A glutamine partway along a helix sat at the center of the binding site on the general stress protein CsbD from Reyranella, within reach of two loops of a 126-residue nanobody. The structures described here came from models, and every effect on binding was predicted from those modelled interfaces rather than measured.

Target sequence, possibly a single domain of the protein: MATQDQAANARKLLQQDIHVKWNKFSEQEVGAIKSNDDLVVQLVAKYGLAKDAAQRDADALLKGRSL

Starting nanobody: QVQLVESGGGLVQAGDSLRLSCAASGRTSSNVAMAWFRQAPGKEREFVAAILLVYGNTYYADSVRGRFTISKDNAKNTVNLRMNSLKSEDTAIYYCAARRMGSGKDGFSPEAYSYWGQGTQVTVSS

The two are predicted to dock like this:
Amino acid sequence: MATQDQAANARKLLQQDIHVKWNKFSEQEVGAIKSNDDLVVQLVAKYGLAKDAAQRDADALLKGRSL
Amino acid sequence: QVQLVESGGGLVQAGDSLRLSCAASGRTSSNVAMAWFRQAPGKEREFVAAILLVYGNTYYADSVRGRFTISKDNAKNTVNLRMNSLKSEDTAIYYCAARRMGSGKDGFSPEAYSYWGQGTQVTVSS
Repeated sequence: MATQDQAANARKLLQQDIHVKWNKFSEQEVGAIKSNDDLVVQLVAKYGLAKDAAQRDADALLKGRSL
Repeated sequence: QVQLVESGGGLVQAGDSLRLSCAASGRTSSNVAMAWFRQAPGKEREFVAAILLVYGNTYYADSVRGRFTISKDNAKNTVNLRMNSLKSEDTAIYYCAARRMGSGKDGFSPEAYSYWGQGTQVTVSS
């Protein structure tokens, strides 16, 4: 396992999880999400969710991982 | 709900190549990554290689980088590991594993994987 690449690998895996969960985002759009808070903003914008619903959905997928 | 079957193991000489295959069946649509792990006698199971099933990114342990290649065939629900320039240190039982979305673990730890094959033995003689 390449320890120096471990954070980058974890980020890409998380990005794939996001893309699979929320397929209205393109791979490029997922790659542009800057933070966990930005994910919530983008979910509100793309899916029309209430902010608290978007927060709950994001937290459930993220499970403590960080973008 | 997902069954994984490894094949292609065997006895080879140092320097040889070998190709392992992992066939997935059952409810495979929820799998987002597949990986190979290996375990030598008296050692812990260690990560070998992984592939993201949607994005296609590949990842390798330092000990195999440049010698092993992981690839996928989504139409056949298979993942392959081509192992070149084999060394005696590569002797192990090789396990295929599958990860579901949202496991919360990095993809290099066995705990991130929900489904496991029974393993295939690779033995590299000098």

Residues are numbered sequentially along each chain, not by an antibody scheme. The central glutamine was the target's Gln16, which formed hydrogen bonds with the backbone of binder residues Val32 in CDR1 and Val54 and Tyr55 in CDR2. CDR3 reached from the target's N-terminus to its C-terminal loop.

Trial 1 made two CDR3 replacements, D106G and G107T, and predicted binding to the target improved. The binder's Asp106 and Gly107 had only grazed the target. Gly106 remained marginal, but Thr107 rested against target Asn9 and hydrogen-bonded to it through both backbone and side chain, while binder Met101 lost touch with target Lys21. A small hydroxyl-bearing residue is a natural partner for an amide, although the flexibility of Gly106 may also have helped. Both replacements were carried forward.

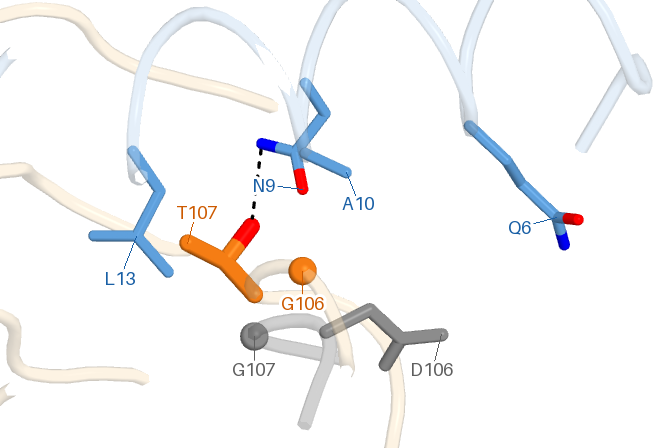
D106G and G107T beside target Gln6, Asn9, Ala10 and Leu13, with old side chains in gray, new ones in orange and target residues in blue. Each close-up shows one of several predicted models, with close polar atoms joined by dashes; the text counts only contacts that most of the models share.

Following Y55F and T107K in trial 2, the complex was predicted to be far less stable. The variant could not be placed reliably on the target. Binder Tyr55 had lain against target Lys12, Gln15, Gln16, His19 and Glu27, its hydroxyl bonded to the Gln15 backbone. Phenylalanine lacks that hydroxyl, and a long, charged lysine is a poor substitute for Thr107 at target Asn9. Either could have been responsible, and neither was kept.

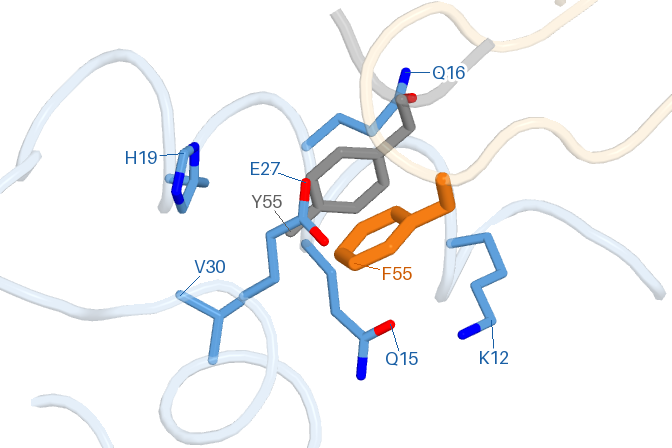
Y55F with target Lys12, Gln15, Gln16, His19, Glu27 and Val30.

In trial 3, the G106R variant's predicted affinity sank far below that of the best design so far. Where glycine had made little contact, the binder's arginine leaned on target Gln6 and hydrogen-bonded to it. However, binder Thr107 lost its hydrogen bonds to target Asn9, and the backbone of binder Ser103 let go of target Arg65. Accommodating the arginine apparently disturbed the loop at a cost greater than its new bond repaid, so Gly106 stayed.

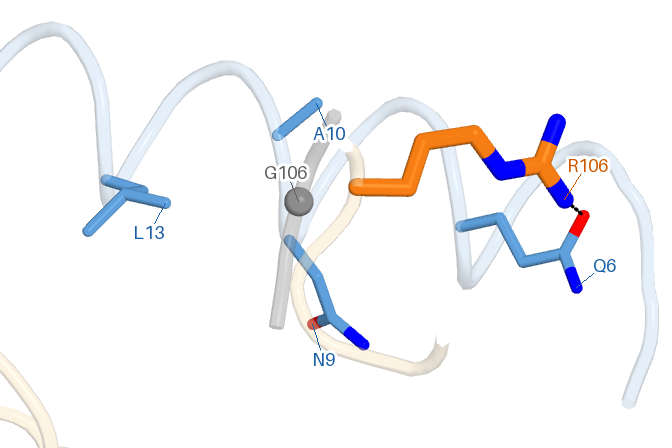
G106R with target Gln6, Asn9, Ala10 and Leu13.

Trial 4 introduced V32N in CDR1, after which predicted binding improved. Asn32 preserved the backbone bond to target Gln16 and added a hydrogen bond to target Asp17, which valine's hydrocarbon side chain could not offer. Elsewhere on the binder, Thr107 settled against target Leu13, while Leu52 lost contact with target Gln16 and Ser103 lost its bond to target Arg65. Giving the aspartate a polar partner was the likely benefit, and Asn32 joined the best design so far.

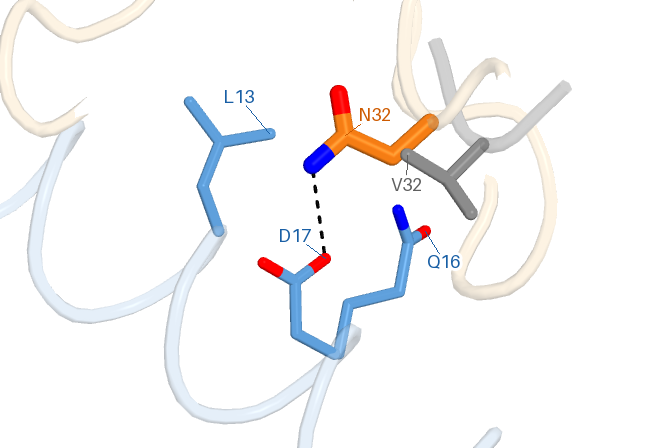
V32N with target Leu13, Gln16 and Asp17.

With M101K and F108S in CDR3, trial 5 gave a complex computed to be much less stable. No dependable binding arrangement emerged. Binder Met101 had covered target Asp17 and Val20, and binder Phe108 had lain across target Gln4, Gln6 and Asn9. Serine cannot fill the space of an aromatic ring, and lysine put a charge near a hydrophobic valine, but the two effects could not be separated. Both replacements were dropped.

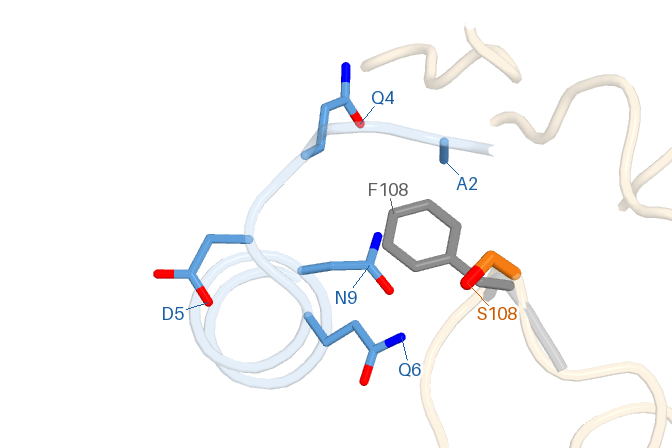
F108S, laid onto the earlier design's pose, with target Ala2, Gln4, Asp5, Gln6 and Asn9.

In trial 6, Y55R and G106P left the expected affinity far below that of the best design so far. Here too the model found no convincing pose. Arginine might seem suited to target Glu27, but it removed the binder's tyrosine ring and brought positive charge toward target Lys12. Proline also restricted a CDR3 backbone that glycine had left free. Either change might explain the loss, and both were discarded.

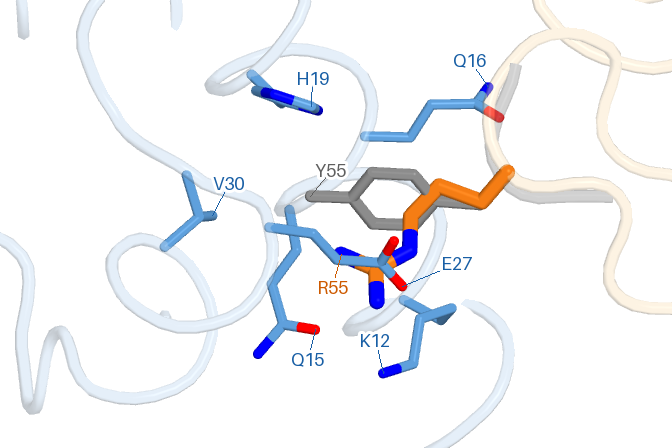
Y55R, laid onto the earlier design's pose, with target Lys12, Gln15, Gln16, His19, Glu27 and Val30.

Predicted binding after N32H and V54H, in trial 7, was greatly reduced. Binder His32 retained the bonds to target Gln16 and Asp17 and also touched Val20, while binder His54 reproduced valine's contacts with Gln16 and Val20. Only binder Thr107's contact with target Leu13 disappeared, which hardly explained so large a drop. The two rings may have crowded the same patch. Asn32 and Val54 remained.

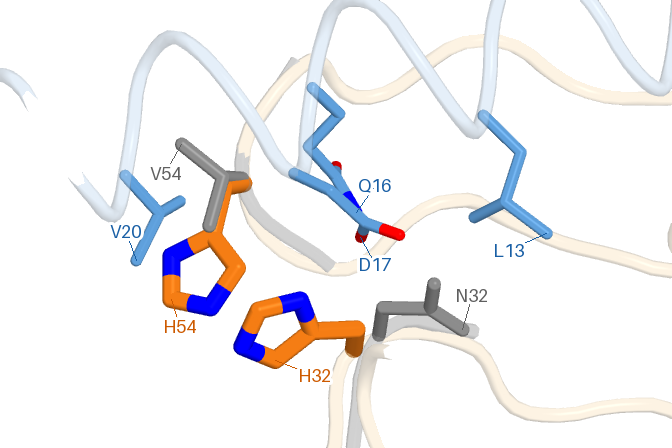
N32H and V54H with target Leu13, Gln16, Asp17 and Val20.

Following Y59F in CDR2, in trial 8, the modelled complex was less stable. Phenylalanine sat on target Asn9 just as tyrosine had. Binder Ser103 regained its bond to target Arg65, but binder Asp62 came close to the like charge of target Asp5. That repulsion may have contributed, though the contacts did not show why the missing hydroxyl mattered. Tyr59 was retained.

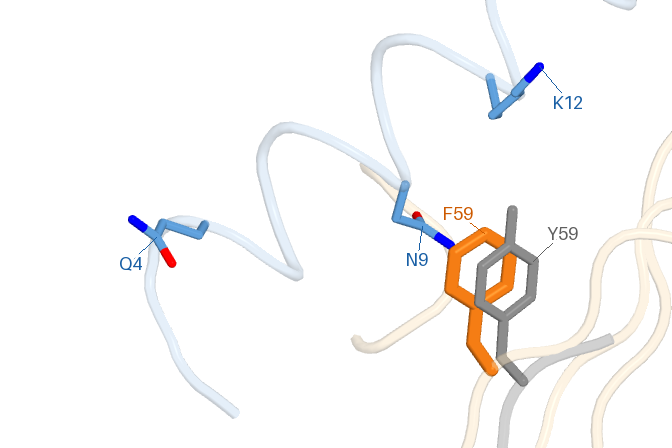
Y59F with target Gln4, Asn9 and Lys12.

The M101P variant of trial 9 stayed about level with the best design so far in predicted affinity. Proline still touched target Asp17 but no longer reached Val20. On the binder, Asn32 gained contact with target Leu13 as Thr107 lost it, and Gly102 gave up its backbone bond to target Asp17. Methionine's length therefore seemed dispensable, with a stiffer loop perhaps offsetting the losses. The replacement was not adopted at this point.

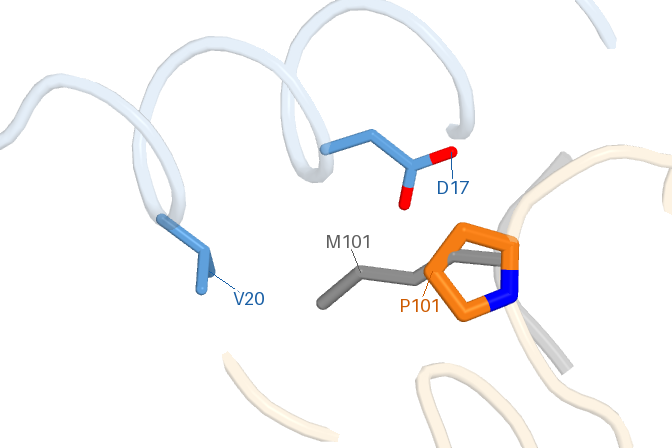
M101P with target Asp17 and Val20.

Trial 10 combined Y59W and T107V, and computed binding fell sharply. The binder's tryptophan extended from target Asn9 to Lys12. Val107 kept the backbone bond to Asn9 but, having a methyl in place of threonine's hydroxyl, lost the side-chain bond; it also left target Leu13. New contacts elsewhere, including a bond from binder Tyr55 to target His19, did not compensate. The lost hydroxyl and the bulkier ring were both plausible causes, and neither replacement was kept.

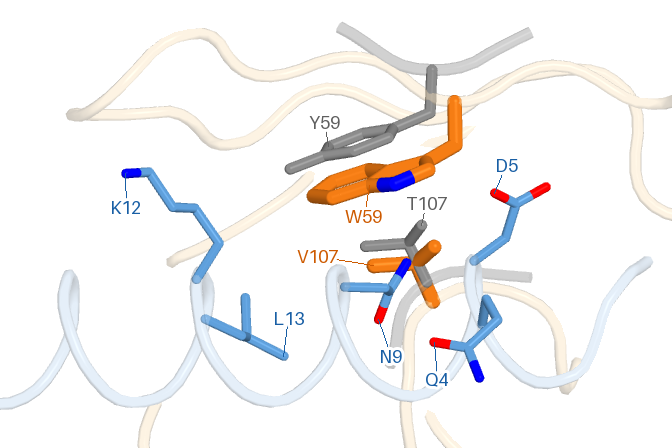
Y59W and T107V with target Gln4, Asp5, Asn9, Lys12 and Leu13.

Following V54Y and G106L in trial 11, the complex was predicted to be much less stable. Binder Tyr54 added target His19 to valine's contacts, and binder Leu106 pressed against target Gln6, Asn9 and Ala10. Hydrogen bonds to target His19 and Arg65 also appeared, so the contacts alone did not account for the result. As with His54 and Arg106, added bulk may have strained the fit. The pair was set aside.

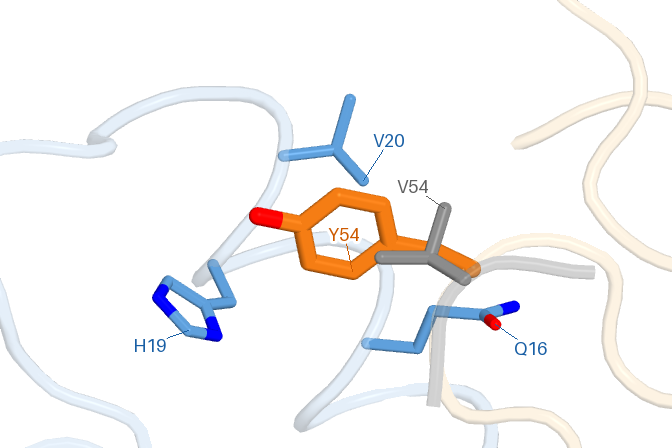
V54Y with target Gln16, His19 and Val20.

In trial 12, the variant carrying Y59A and G102P fell below the best design so far in predicted affinity. Binder Ala59 still touched target Asn9. Binder Pro102, which has no backbone NH, exchanged glycine's bond to target Asp17 for contact with Leu61 and Lys63. Gains included a salt bridge from the binder's own Arg65 to target Asp5, but binder Tyr55 left target Lys12, and Thr107 lost its backbone bond to target Asn9 and its contact with Leu13. Those losses probably dominated, and neither replacement was retained.

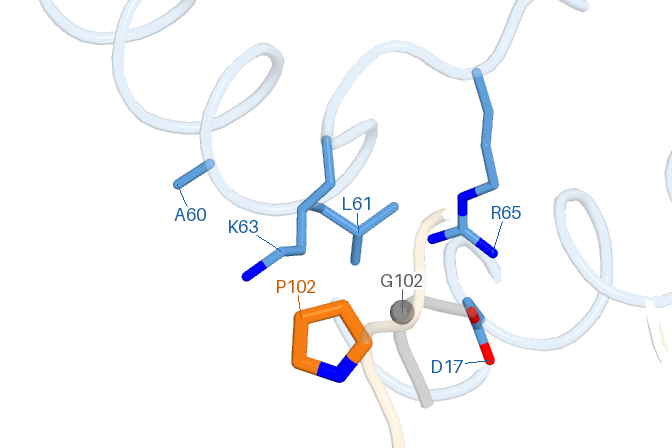
G102P with target Asp17, Ala60, Leu61, Lys63 and Arg65.

Predicted binding after G102I and G104A, in trial 13, was greatly reduced. Binder Ile102 lost the backbone bond to target Asp17 and only brushed Lys63. Binder Ala104 rested on Lys63, where glycine had merely skimmed target Ala10 and Arg65, and binder Thr107 slipped off target Leu13. This stretch of CDR3 may have needed conformations that a branched side chain or an added methyl hindered. Both glycines stayed.

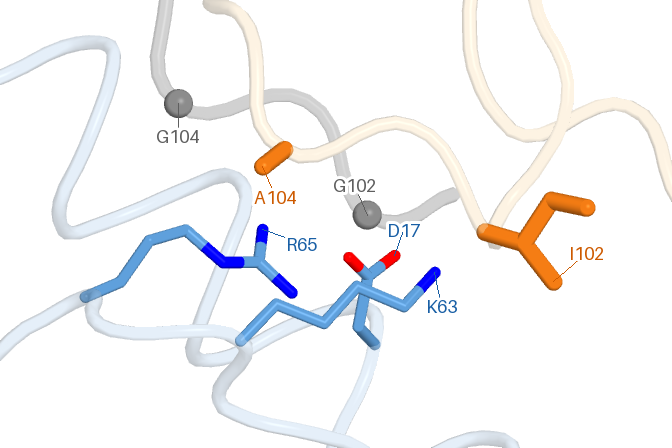
G102I and G104A with target Asp17, Lys63 and Arg65.

With Y59K in trial 14, the modelled complex became far less stable. The binder's lysine formed a salt bridge with target Asp5 but abandoned Asn9, and renewed contacts from binder Leu52 and Ser103 did not rescue it. An exposed ion pair often gains little over hydration, so it probably could not replace the tyrosine's fit. Since phenylalanine had also fallen short, the ring and hydroxyl together seemed to matter. Tyr59 remained.

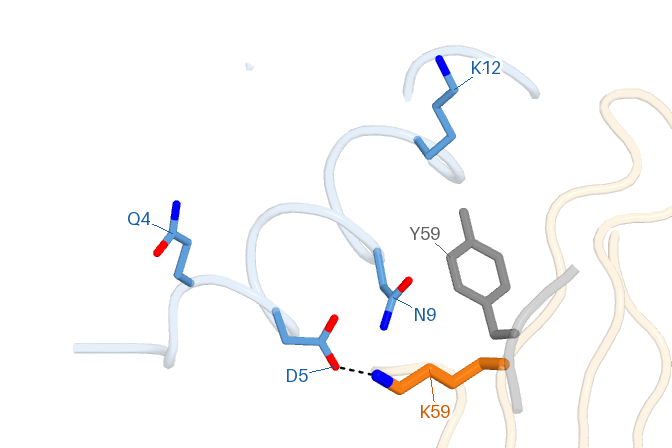
Y59K with target Gln4, Asp5, Asn9 and Lys12.

Trial 15 paired M101P with G102S, and the predicted affinity rose above that of the best design so far. Binder Pro101 again touched target Asp17 without reaching Val20, and binder Asn32 again took over target Leu13 from Thr107. Position 102 traded its backbone bond to target Asp17 for one to Arg65, and binder Tyr55 gained a bond to target His19. Because M101P alone had been neutral, the gain pointed to Ser102, at least beside proline. The small polar residue may have helped position the backbone toward the target's C-terminal loop. Both replacements were carried forward.

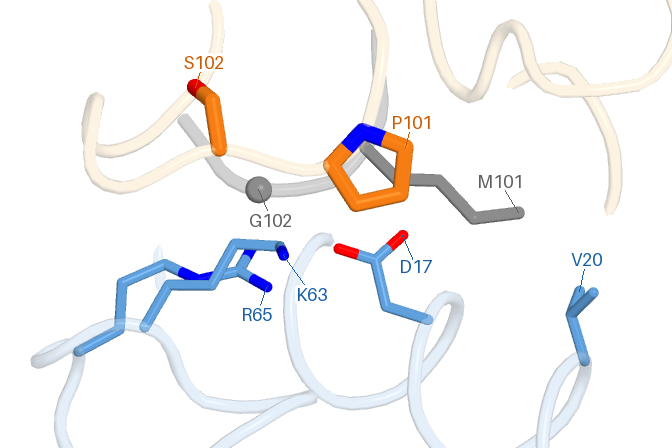
M101P and G102S with target Asp17, Val20, Lys63 and Arg65.

After the CDR2 replacements Y55D and N57W in trial 16, predicted binding was greatly reduced. The model could not settle on a trustworthy pose. Aspartate removed the broad contact of binder Tyr55 and placed a negative charge in a site that included target Glu27, while tryptophan added bulk where binder Asn57 had met target Lys12. Their separate contributions were unknown, and both were dropped.

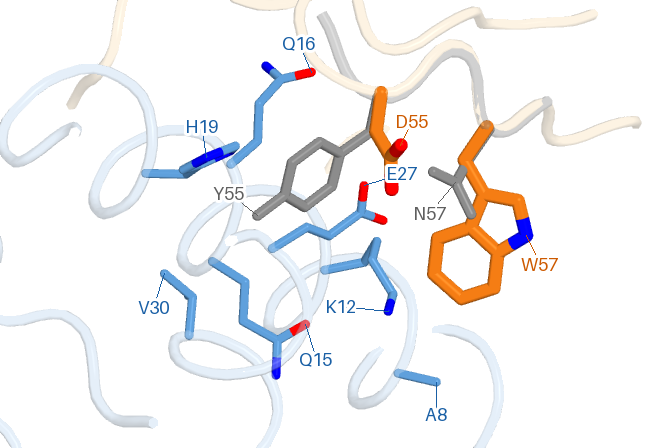
Y55D and N57W, laid onto the earlier design's pose, with target Ala8, Lys12, Gln15, Gln16, His19, Glu27 and Val30.

The best design overall came from trial 15 and carried V32N, M101P, G102S, D106G and G107T. It was predicted to bind far better than the starting nanobody, with a confidently modelled interface.

Final nanobody: QVQLVESGGGLVQAGDSLRLSCAASGRTSSNNAMAWFRQAPGKEREFVAAILLVYGNTYYADSVRGRFTISKDNAKNTVNLRMNSLKSEDTAIYYCAARRPSSGKGTFSPEAYSYWGQGTQVTVSS

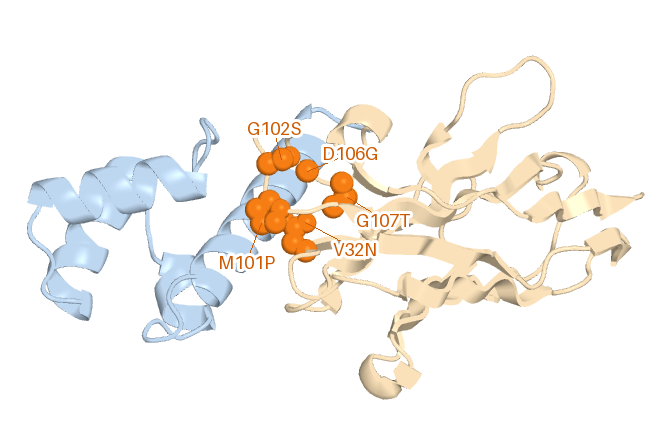
The whole final complex, with the target in pale blue, the binder in pale orange and side chains that differ from the start as orange spheres.

The predictions favored a binder that held target Gln16 through its backbone at positions 32, 54 and 55, with compact polar side chains on either side: Asn32 for target Asp17 and Thr107 for target Asn9. They favored tyrosine at binder position 55, spanning target Lys12, Gln15, Gln16, His19 and Glu27; every variant without it lost a reliable pose, though each carried a second replacement. Tyrosine was also preferred at position 59, against target Asn9. Binder Leu52, Val54 and Phe108 supplied hydrophobic surface near target Leu13, Val20 and the N-terminus, respectively. In CDR3, the preferred arrangement was Pro101 with Ser102, whose backbone met target Arg65, and glycine at 106.

The predictions argued against lysine or arginine at binder positions 59 and 106, respectively, even when they made new polar contacts. Less certainly, because the replacements came in pairs, they disfavored larger rings at 32, 54 and 57, hydrophobic additions at 102, 104 and 106, and loss of the hydroxyl at 107 or the ring at 108. Above all, they favored small, well-placed hydrogen-bonding groups over added bulk.